The site on this target is awkward because it mixes two kinds of surface. Helices present basic arginines and lysines close to acidic aspartates and glutamates, so a charge placed on the binder can meet its partner or its like within a short distance. Beside them lies a greasier area of methionine, proline, isoleucine and aromatic side chains, which offers little to a polar group. A binder has to pair charges on one side and cover hydrophobic surface on the other.

The target is L-dopachrome isomerase from the spikemoss Selaginella moellendorffii, and the binder is an antibody Fv, with one heavy and one light variable domain. The structures and the changes in binding described here are a computational model's predictions, not observations. Whether any of these designs really binds is unknown.

Target sequence: MPTLNISTNVPLDGVSTSDILKDASRTVARVLGKPESYVMIIINGAVPISFGGSEEPAAYGELVSIGAISPDSNKKLSKAIAELLQSKLAVPPNRFYIKFYDVKGSNFGWNGSTF

Starting design, heavy then light: VH: QVQLQETGGGLVQPGGSMKISCVTSGFDFSKSFMSWVRQSPGKGLEWVAEIVKLTSEITTYYAPSVKGRFTVSRDDSQNMVYLQMNNLRAEDTGIYYCAQLNSKIIVFDYWGQGTTVTVSS VL: DIVLTQTPLTLPVSPGQRATISCRASQSLSDGFGLFLNWYQQKPGQPPKLLVHAASKLESGVPARFSGSGSGTDFTLTIHPVEPEDFATYYCQQFYKNRITFGGGTKLEIK

This is the structural model for those sequences.
């Protein structure tokens, strides 16, 4: 049920996306205090992005969760995901936005139903 | 075969220091969440510390009862976890287990046999 | 931290009877999706062994005479029928909000 969706203009050809997915999944799970088996990570590469009028490496992320969203967890996740994207994709932290959504279980579908 | 073996326990005076170790084998240590859990007759099981390498950084977590006094560390080249315990108190007495946290469902799947730490005058 | 209170502290039973062990949490252990409570068995001189995760899901190799149930703040582990090898101490464990805590334990003893 926590879902992190990342879009970047960096091409993913020749990048170990498996490593990015694994590291992101463990990080989201640990910071939110939820089992990793609940976590979905999506990464989209080679997406056209302009930030500040520049097409230099950039990224945008969205994290959706039923609870566990707080100012403290948001700061930790913003930092941790920025570090991951910098180390794996060379996206500078100052060219990365992430938004956090705290949703009700009734607004989140899974297994043919809602939570 | 997953194996965990703690060493380094013994007798120490209050206010003293001790370092205990855990050697591991049979799993991907570099991606694993490793924990120290202690047990005493009066308090039962108590989670003490956790260490994991998230992304490229080492991340650590501590129980409030040990924060500032204990330091957990790891050596991925040797598959070792350490617990440096400073300013020890009588209430730190117990059996210290090294345990692997299964982050998929947040359970302790594998435990060592434990090493005994006794803090006594 | 979330406090887990186990009752009873000691539970004398005869083999063949039903044992019911309670774990009460100081806060709800559910986010509407998952139940963040596990059960362990510990025999003298051994580390704990996982029996149940997510309140009710038996681990592989755990006999069907064990069952877990509950939600919110109230959880139970039931053993029926109790066998001689089941005399041990049982612990509940929670993991809500990044802080793992254990219950105080329930010692299942022969009556």
């Amino acid at each position: 049920m926590p879902t992190l969706n990342i879009s970047t203009n960096v091409p993913l050809d020749g990048v170990s996306t498996s490593d990015i997915l694994k590291d992101a999944s463990r990080t989201v799970a640990r910071v939110l205090g939820k089992p990793e088996s609940y976590v979905m990570i999506i990464i989209n590469g080679a997406v056209p992005i302009s930030f500040g009028g520049s097409e230099e490496p950039a990224a945008y992320g969205e994290l959706v969760s039923i609870g566990a969203i707080s100012p403290d967890s948001n700061k930790k996740l913003s930092k941790a995901i920025a570090e991951l994207l910098q180390s794996k994709l060379a996206v500078p932290p100052n060219r990365f936005y992430i938004k956090f959504y705290d949703v009700k279980g009734s607004n989140f579908g899974w297994n043919g139903s809602t939570f | 075969q997953v194996q965990l073996q703690e060493t380094g326990g013994g007798l120490v005076q209050p206010g003293g220091s001790m370092k205990i170790s855990c050697v591991t084998s049979g799993f991907d240590f570099s991606k694993s969440f490793m924990s120290w859990v202690r047990q005493s007759p009066g308090k039962g099981l108590e989670w003490v510390a956790e260490i994991v390498k998230l992304t490229s950084e080492i991340t650590t977590y501590y129980a409030p009862s040990v924060k500032g006094r204990f330091t957990v560390s790891r050596d991925d080249s040797q598959n070792m976890v350490y617990l440096q315990m400073n300013n020890l108190r009588a209430e730190d007495t117990g059996i210290y287990y090294c345990a692997q946290l299964n982050s998929k469902i947040i359970v302790f799947d594998y435990w060592g046999q434990g090493t005994t730490v006794t803090v006594s005058s | 931290d979330i406090v887990l209170t186990q009752t009873p502290l000691t539970l004398p039973v005869s083999p063949g009877q039903r044992a019911t062990i309670s774990c009460r949490a100081s806060q709800s252990l559910s986010d509407g999706f998952g139940l963040f409570l596990n059960w362990y068995q510990q025999k003298p001189g051994q580390p704990p062994k996982l029996l149940v995760h997510a309140a009710s899901k038996l681990e592989s190799g755990v006999p069907a005479r064990f069952s877990g149930s509950g939600s919110g703040t109230d959880f139970t582990l039931t053993i029926h029928p109790v066998e001689p090898e089941d005399f041990a101490t049982y612990y509940c464990q929670q993991f809500y909000k990044n802080r793992i805590t254990f219950g105080g334990g329930t010692k299942l003893e022969i009556k």

Residues are numbered sequentially along each chain, not by an antibody scheme. In the starting model, the heavy chain lay over the arginines: F33 and L54 against R26 and R30, E50 paired with R30, and K31 paired with D23. In CDR-H3, K104 formed a salt bridge with E36. The light chain covered the greasier side, using F33 and F36 in CDR-L1 and F95 in CDR-L3, while N98 reached R30. Each candidate below was compared with the working design, the best found up to that point.

## Light F33K

The first candidate changed light F33, in CDR-L1, to lysine. It was inferior to the starting design by the score, so the starting design remained the working design. The phenylalanine had rested against the target's M1, Y38, W110 and F115. The lysine kept only W110 and F115, and light N98 lost its side-chain hydrogen bond to the backbone of G33. A likely reason is that a charged, flexible chain was a poor substitute for an aromatic ring that was covering M1 and Y38.

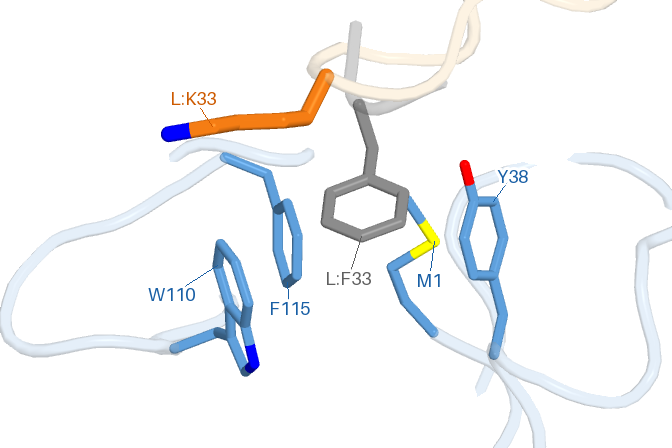
Light F33K, with the old side chain in gray, the new one in orange and target residues M1, Y38, W110 and F115 in blue. Only one of the repeated predictions is pictured each time, with dashes for its possible hydrogen bonds; a bond that most other predictions lack is treated as absent in the text.

## Light G34I

The next candidate replaced light G34, also in CDR-L1, with isoleucine. The modelled interface improved, and this became the working design. Glycine has no side chain and had made only slight contact with Y38; isoleucine lay against M1, P35 and Y38. Heavy K31 also gained contact with R26, while light D31 lost its contact with M1 and light F36 its contact with Y38. Because this was a single change, the gain can be assigned to it, and the probable cause is the added hydrophobic cover.

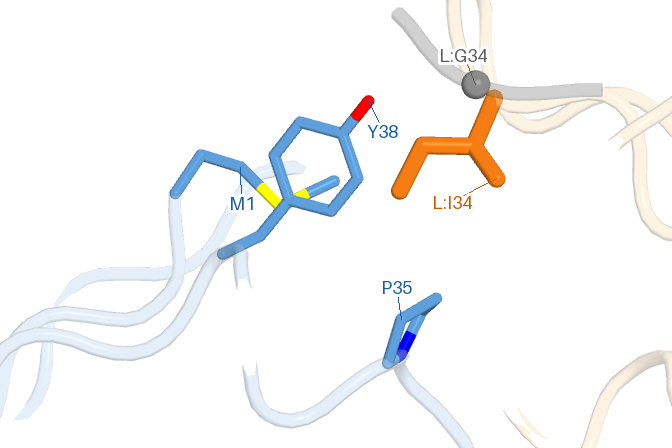
Light G34I, with target residues M1, P35 and Y38.

## Heavy F33V with heavy K104H

This candidate made two heavy-chain changes: F33V in CDR-H1 and K104H in CDR-H3. It scored below the working design, which was kept. F33 had spread across R26 and R30, whereas V33 made only slight contact with R30. H104 kept the backbone hydrogen bonds to E36 and S37 but lost the lysine's salt bridge and side-chain contact with E36. Nearby, heavy L54 lost both its contact with R26 and its backbone hydrogen bond to it. Valine's smaller, non-aromatic side chain may have left the arginines less well covered, but the two changes cannot be separated.

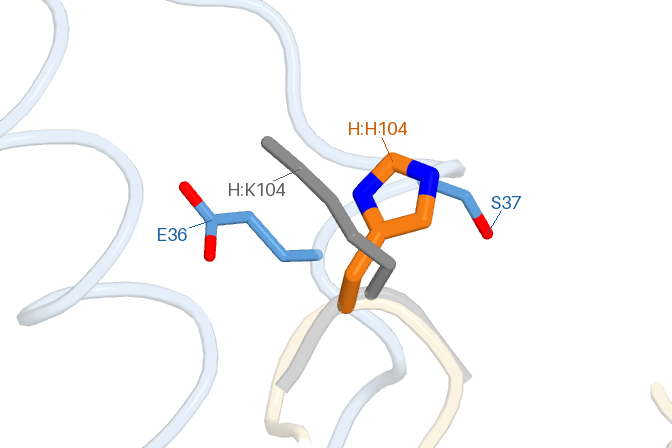
Heavy K104H, with target residues E36 and S37.

## Heavy K104F with light G32N

Here heavy K104 became phenylalanine and light G32, in CDR-L1, became asparagine. Predicted affinity increased, and the pair was carried forward. F104 gave up the salt bridge with E36 and one backbone hydrogen bond to it, but still lay against E36 and kept its backbone bonds to S37. N32 reached I66, where glycine had made no steady contact. Light F95 gained contact with R30, while heavy L54 lost its backbone hydrogen bond to R26. The larger side chains may have repaid the lost charge pair, though the contacts do not show which change mattered more.

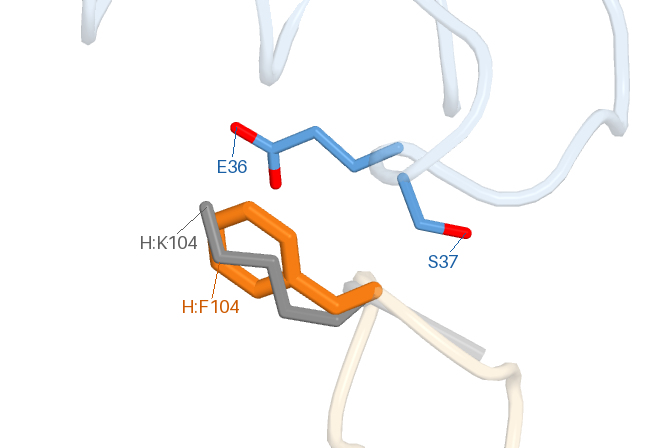
Heavy K104F, with target residues E36 and S37.

## Light F33K with light F95N

This candidate brought back F33K in CDR-L1, now joined by F95N in CDR-L3. By the model it was more likely to bind than the working design, and it took over that role. The setting had changed since lysine was first tried here: F33 now touched only F115, and I34 covered M1 and Y38. K33 kept the F115 contact and added a side-chain hydrogen bond to the backbone of T114. N95 lost F95's contact with R30 and made no steady contact of its own. Elsewhere, light D31 lost its salt bridge with K34, and I34 its contact with P35. A fair inference is that lysine cost less once the phenylalanine had less to cover, but the part played by F95N is unresolved.

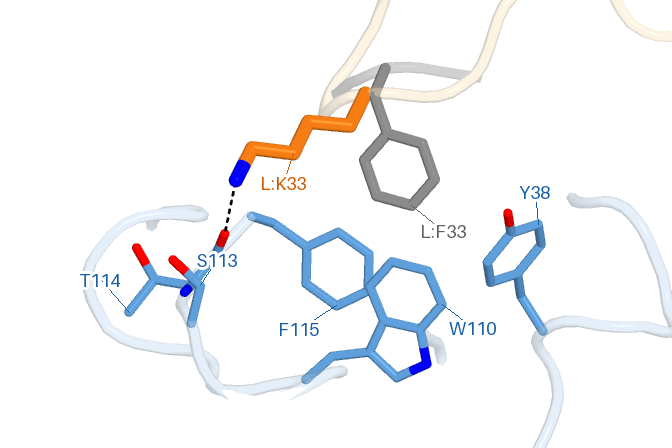
Light F33K, with target residues Y38, W110, S113, T114 and F115.

## Light N98D

Light N98, in CDR-L3, was changed alone to aspartate. Predicted affinity decreased, and the working design stood. The asparagine side chain had held a hydrogen bond to the backbone of R30 and had rested against R30 and G33. The aspartate made no steady contact with the target. An acid beside an arginine might be expected to form a salt bridge, but none appeared in this model, and the contacts do not say why.

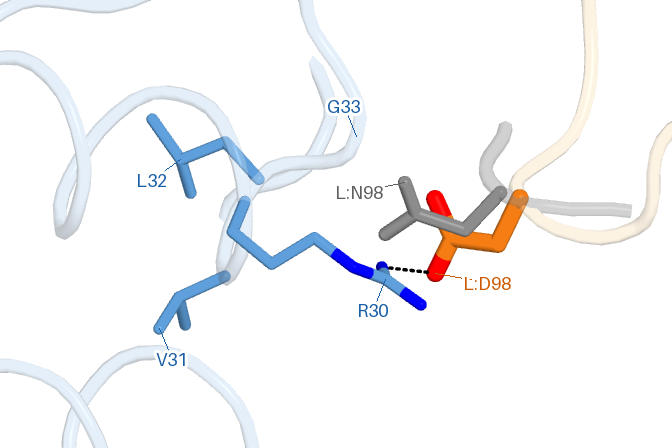
Light N98D, with target residues R30, V31, L32 and G33.

## Heavy E57D with heavy F104K

Two heavy-chain changes came together here: E57D in CDR-H2 and F104K in CDR-H3. The candidate was inferior by the score and was set aside. D57, one carbon shorter than glutamate, still paired with K79 and still sat near the like-charged E83. K104 kept the contacts F104 had made with E36 and S37, including the backbone hydrogen bonds, but did not regain the salt bridge with E36 seen in the starting model. Losing the aromatic ring without recovering that charge pair may have contributed, but contacts this similar do not really explain the drop.

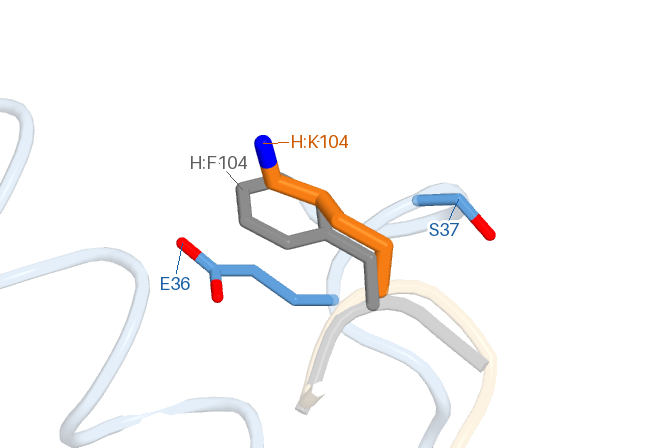
Heavy F104K, with target residues E36 and S37.

## Heavy F104P with light I34G

This candidate put proline at heavy 104 and returned light 34 to glycine. It scored far below the working design, which was retained. F104 had rested against E36 and S37 and held backbone hydrogen bonds to S37, while I34 had covered M1 and Y38. The model could not place either replacement reliably, so no new contacts can be described. Proline stiffens a backbone and glycine removes the hydrophobic side chain altogether; either could have hurt, and the result does not divide the blame.

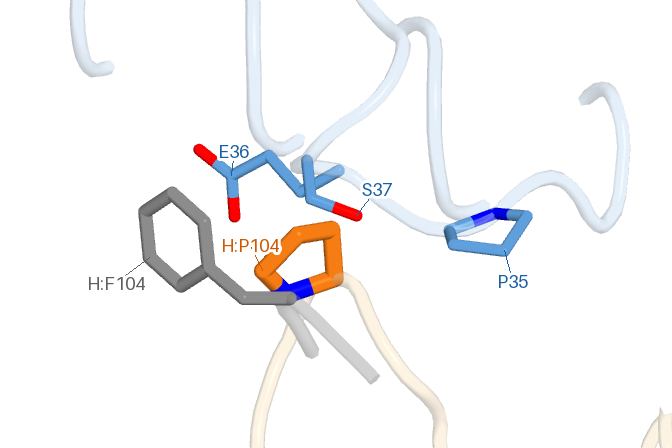
Heavy F104P, laid onto the earlier design's pose, with target residues P35, E36 and S37.

## Heavy F33W with light N32S

Heavy F33 was enlarged to tryptophan, and light N32 was shortened to serine. The modelled interface deteriorated sharply, and neither change was kept. W33 still lay over R26 and R30, as F33 had. S32 made only slight contacts, as N32 had, exchanging G105 for K34 while staying near M1, I66 and F115. The clearer losses were in CDR-H2, where K53 lost its backbone hydrogen bond to R26 and L54 its contact with the same arginine. The bulkier tryptophan may have disturbed those neighbors, but this is only an inference from a paired change.

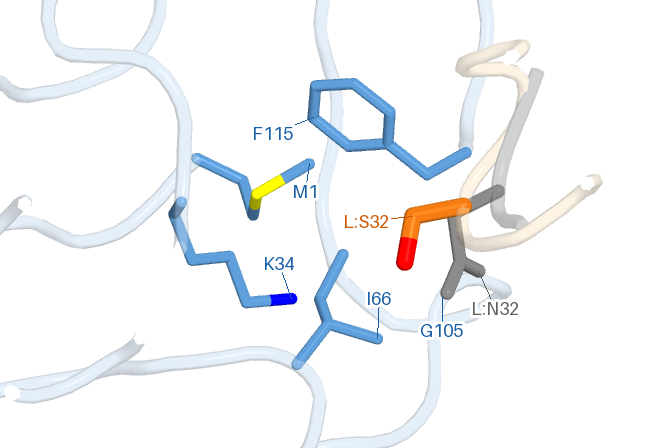
Light N32S, with target residues M1, K34, I66, G105 and F115.

## Heavy F104I with light I34L

This pair exchanged hydrophobic residues for other hydrophobic residues: isoleucine at heavy 104 and leucine at light 34. By the model the candidate was much less likely to bind, so the working design was unchanged. Yet I104 kept contact with E36 and S37 and even added a backbone hydrogen bond with E36, and L34 still covered M1 and Y38. The contacts therefore do not explain the large drop. The loss of the aromatic ring at 104 is one possible factor, but the pairing leaves it untested.

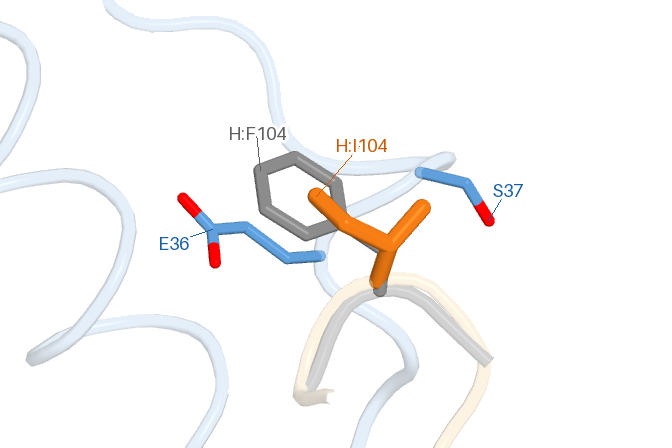
Heavy F104I, with target residues E36 and S37.

## Heavy V52D

Heavy V52, in CDR-H2, was changed alone to aspartate. The result was far inferior by the score, and valine stayed. V52 had made only slight contact with R26, whereas D52 lay against R30 and formed a salt bridge with it. At the same time K31 and K53 lost their backbone hydrogen bonds to R26, and L54 lost its contact with that residue. The new charge pair apparently did not repay the loss of this network around R26.

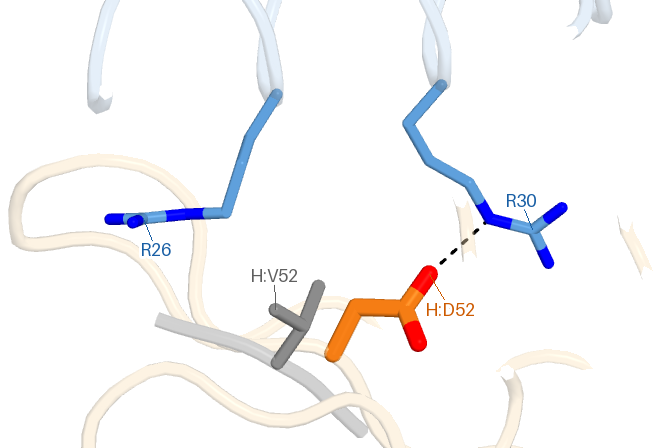
Heavy V52D, with target residues R26 and R30.

## Heavy T55I with light F36Y

This candidate combined T55I in CDR-H2 with F36Y in CDR-L1. It scored above the working design and replaced it. T55 had touched only A80; I55 reached D23, T27, A80, E83 and L84. Y36 kept the contact with P35 that F36 had made. The wider contact of a larger, more hydrophobic side chain at 55 is a plausible source of the gain, although the tyrosine was never tested apart from it.

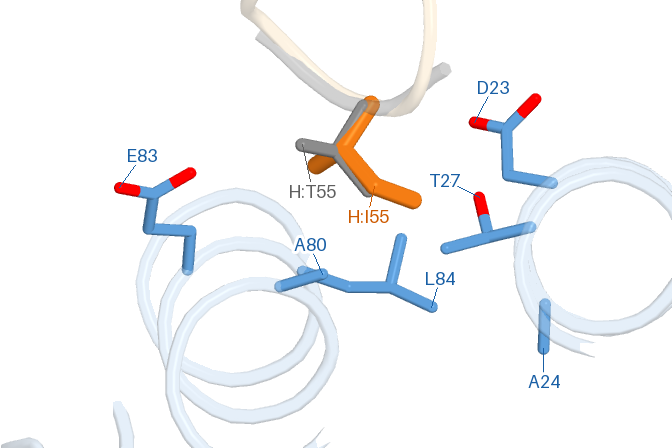
Heavy T55I, with target residues D23, A24, T27, A80, E83 and L84.

## Heavy K31R

Heavy K31, in CDR-H1, was exchanged for arginine, another basic residue. The score was essentially level, so lysine was kept. R31 retained the salt bridge with D23, the backbone hydrogen bond to R26 and the contact with R26, and added a salt bridge with D19. Light N98 lost its side-chain hydrogen bond to R30. Since both residues carry a positive charge, a similar result is reasonable.

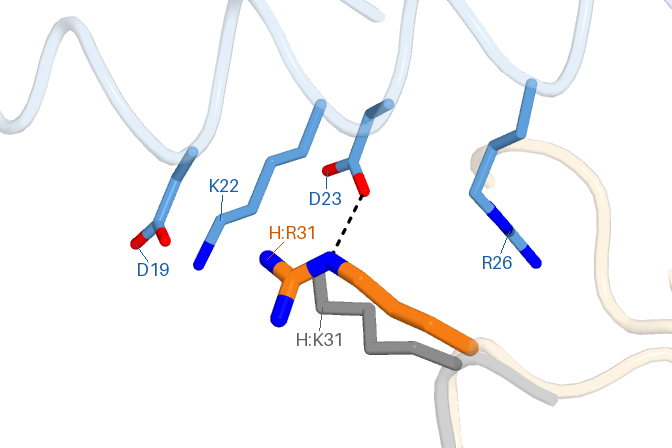
Heavy K31R, with target residues D19, K22, D23 and R26.

## Light N98G

Light N98 was reduced to glycine. Predicted affinity was about the same, and asparagine stayed in the working design. The asparagine's hydrogen bonds to R30, its side chain and its backbone, disappeared along with the contact against it. G98 instead formed a backbone-to-backbone hydrogen bond with G33, which may have offset part of the loss. Losing the asparagine's contacts is therefore not enough to explain why aspartate did worse here.

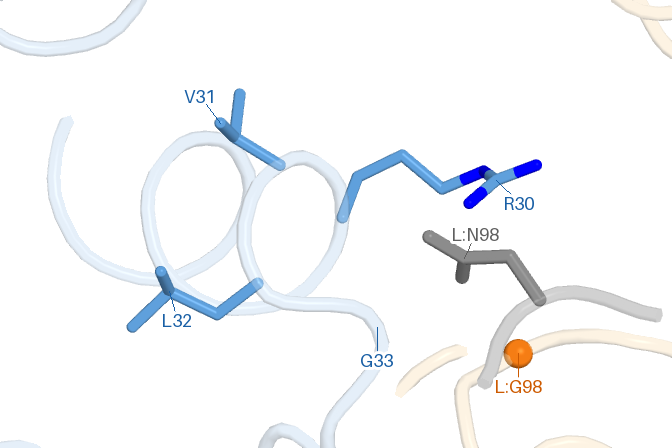
Light N98G, with target residues R30, V31, L32 and G33.

## Heavy I55M with light Y36N

Heavy I55 became methionine and light Y36 became asparagine. The candidate scored below the working design and was not carried forward. M55 kept contact with D23, T27, A80 and L84 but lost E83. N36 made no steady contact, giving up the tyrosine's place against P35, while light D31 gained a salt bridge with K34. A small polar side chain was probably a poor match for proline, but the share owed to each change is unknown.

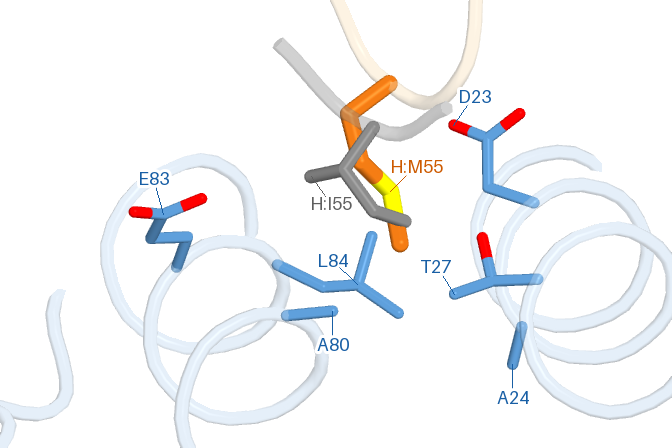
Heavy I55M, with target residues D23, A24, T27, A80, E83 and L84.

## Heavy F104P with light N98D

Proline at heavy 104 was tried again, now with aspartate at light 98. The modelled interface deteriorated greatly, and the working design held. P104 kept its backbone hydrogen bonds to S37 and its contact there, but lost F104's contact with E36. D98 did form a salt bridge with R30 this time, replacing the asparagine's hydrogen bonds and contact, while heavy E50 lost its contact with R30. The new charge pair evidently did not make up for the other effects of the two changes.

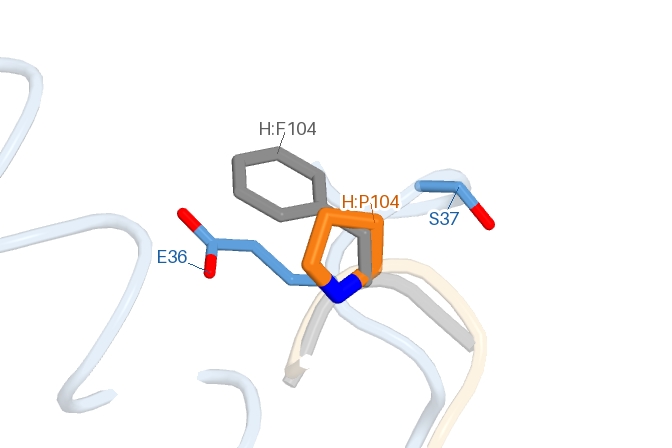
Heavy F104P, with target residues E36 and S37.

## The final design

The best design overall was the one that gained heavy T55I and light F36Y. Relative to the start it also carries heavy K104F and light G32N, F33K, G34I and F95N. Its score was far above that of the starting design, and the model placed its interface with confidence.

Final design, heavy then light: VH: QVQLQETGGGLVQPGGSMKISCVTSGFDFSKSFMSWVRQSPGKGLEWVAEIVKLISEITTYYAPSVKGRFTVSRDDSQNMVYLQMNNLRAEDTGIYYCAQLNSFIIVFDYWGQGTTVTVSS VL: DIVLTQTPLTLPVSPGQRATISCRASQSLSDNKILYLNWYQQKPGQPPKLLVHAASKLESGVPARFSGSGSGTDFTLTIHPVEPEDFATYYCQQNYKNRITFGGGTKLEIK

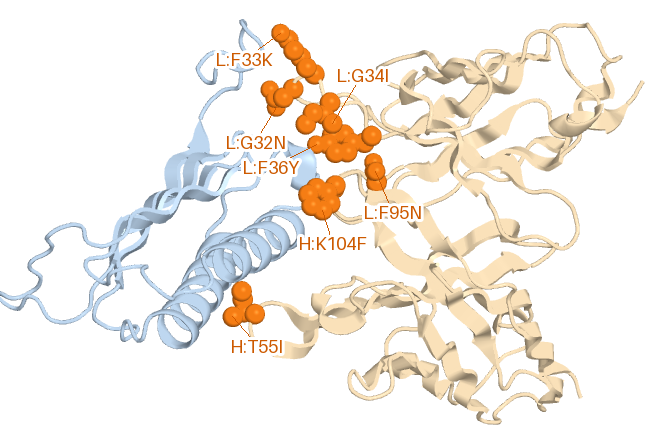
The whole final complex, with the target in pale blue, the binder in pale orange and the side chains that differ from the start as orange spheres.

## What this target wants from a binder

On the arginine side, the predictions favor a basic residue at heavy 31 to pair with D23, with lysine and arginine about equal. They favor phenylalanine at heavy 33, over R26 and R30; valine and tryptophan both appeared in weaker pairs. Heavy E50 already pairs with R30, and an added acid at heavy 52 was strongly disfavored on its own. Heavy 55 seems to want a hydrophobic side chain that reaches the helix residues around A80 and L84, with isoleucine the best tried.

At heavy 104, beside E36 and S37, phenylalanine is the favored choice. Histidine, lysine, isoleucine and proline all came in lower-scoring candidates, and both with proline fell far, but every change there had a partner.

On the greasier side, isoleucine at light 34 has the clearest support, since it beat glycine alone; leucine was tested only in a pair that did much worse. Light 36 appears to suit an aromatic ring against P35. Lysine at light 33 depended on its surroundings: it was disfavored at first, then accepted alongside F95N once I34 was in place. Light 98 tolerates asparagine or glycine, but aspartate is best avoided.

The broader caution is that a new salt bridge is not a gain in itself. In these predictions, pairing with R30 did not rescue either candidate that acquired it, so the contacts already around the arginines deserve protection first.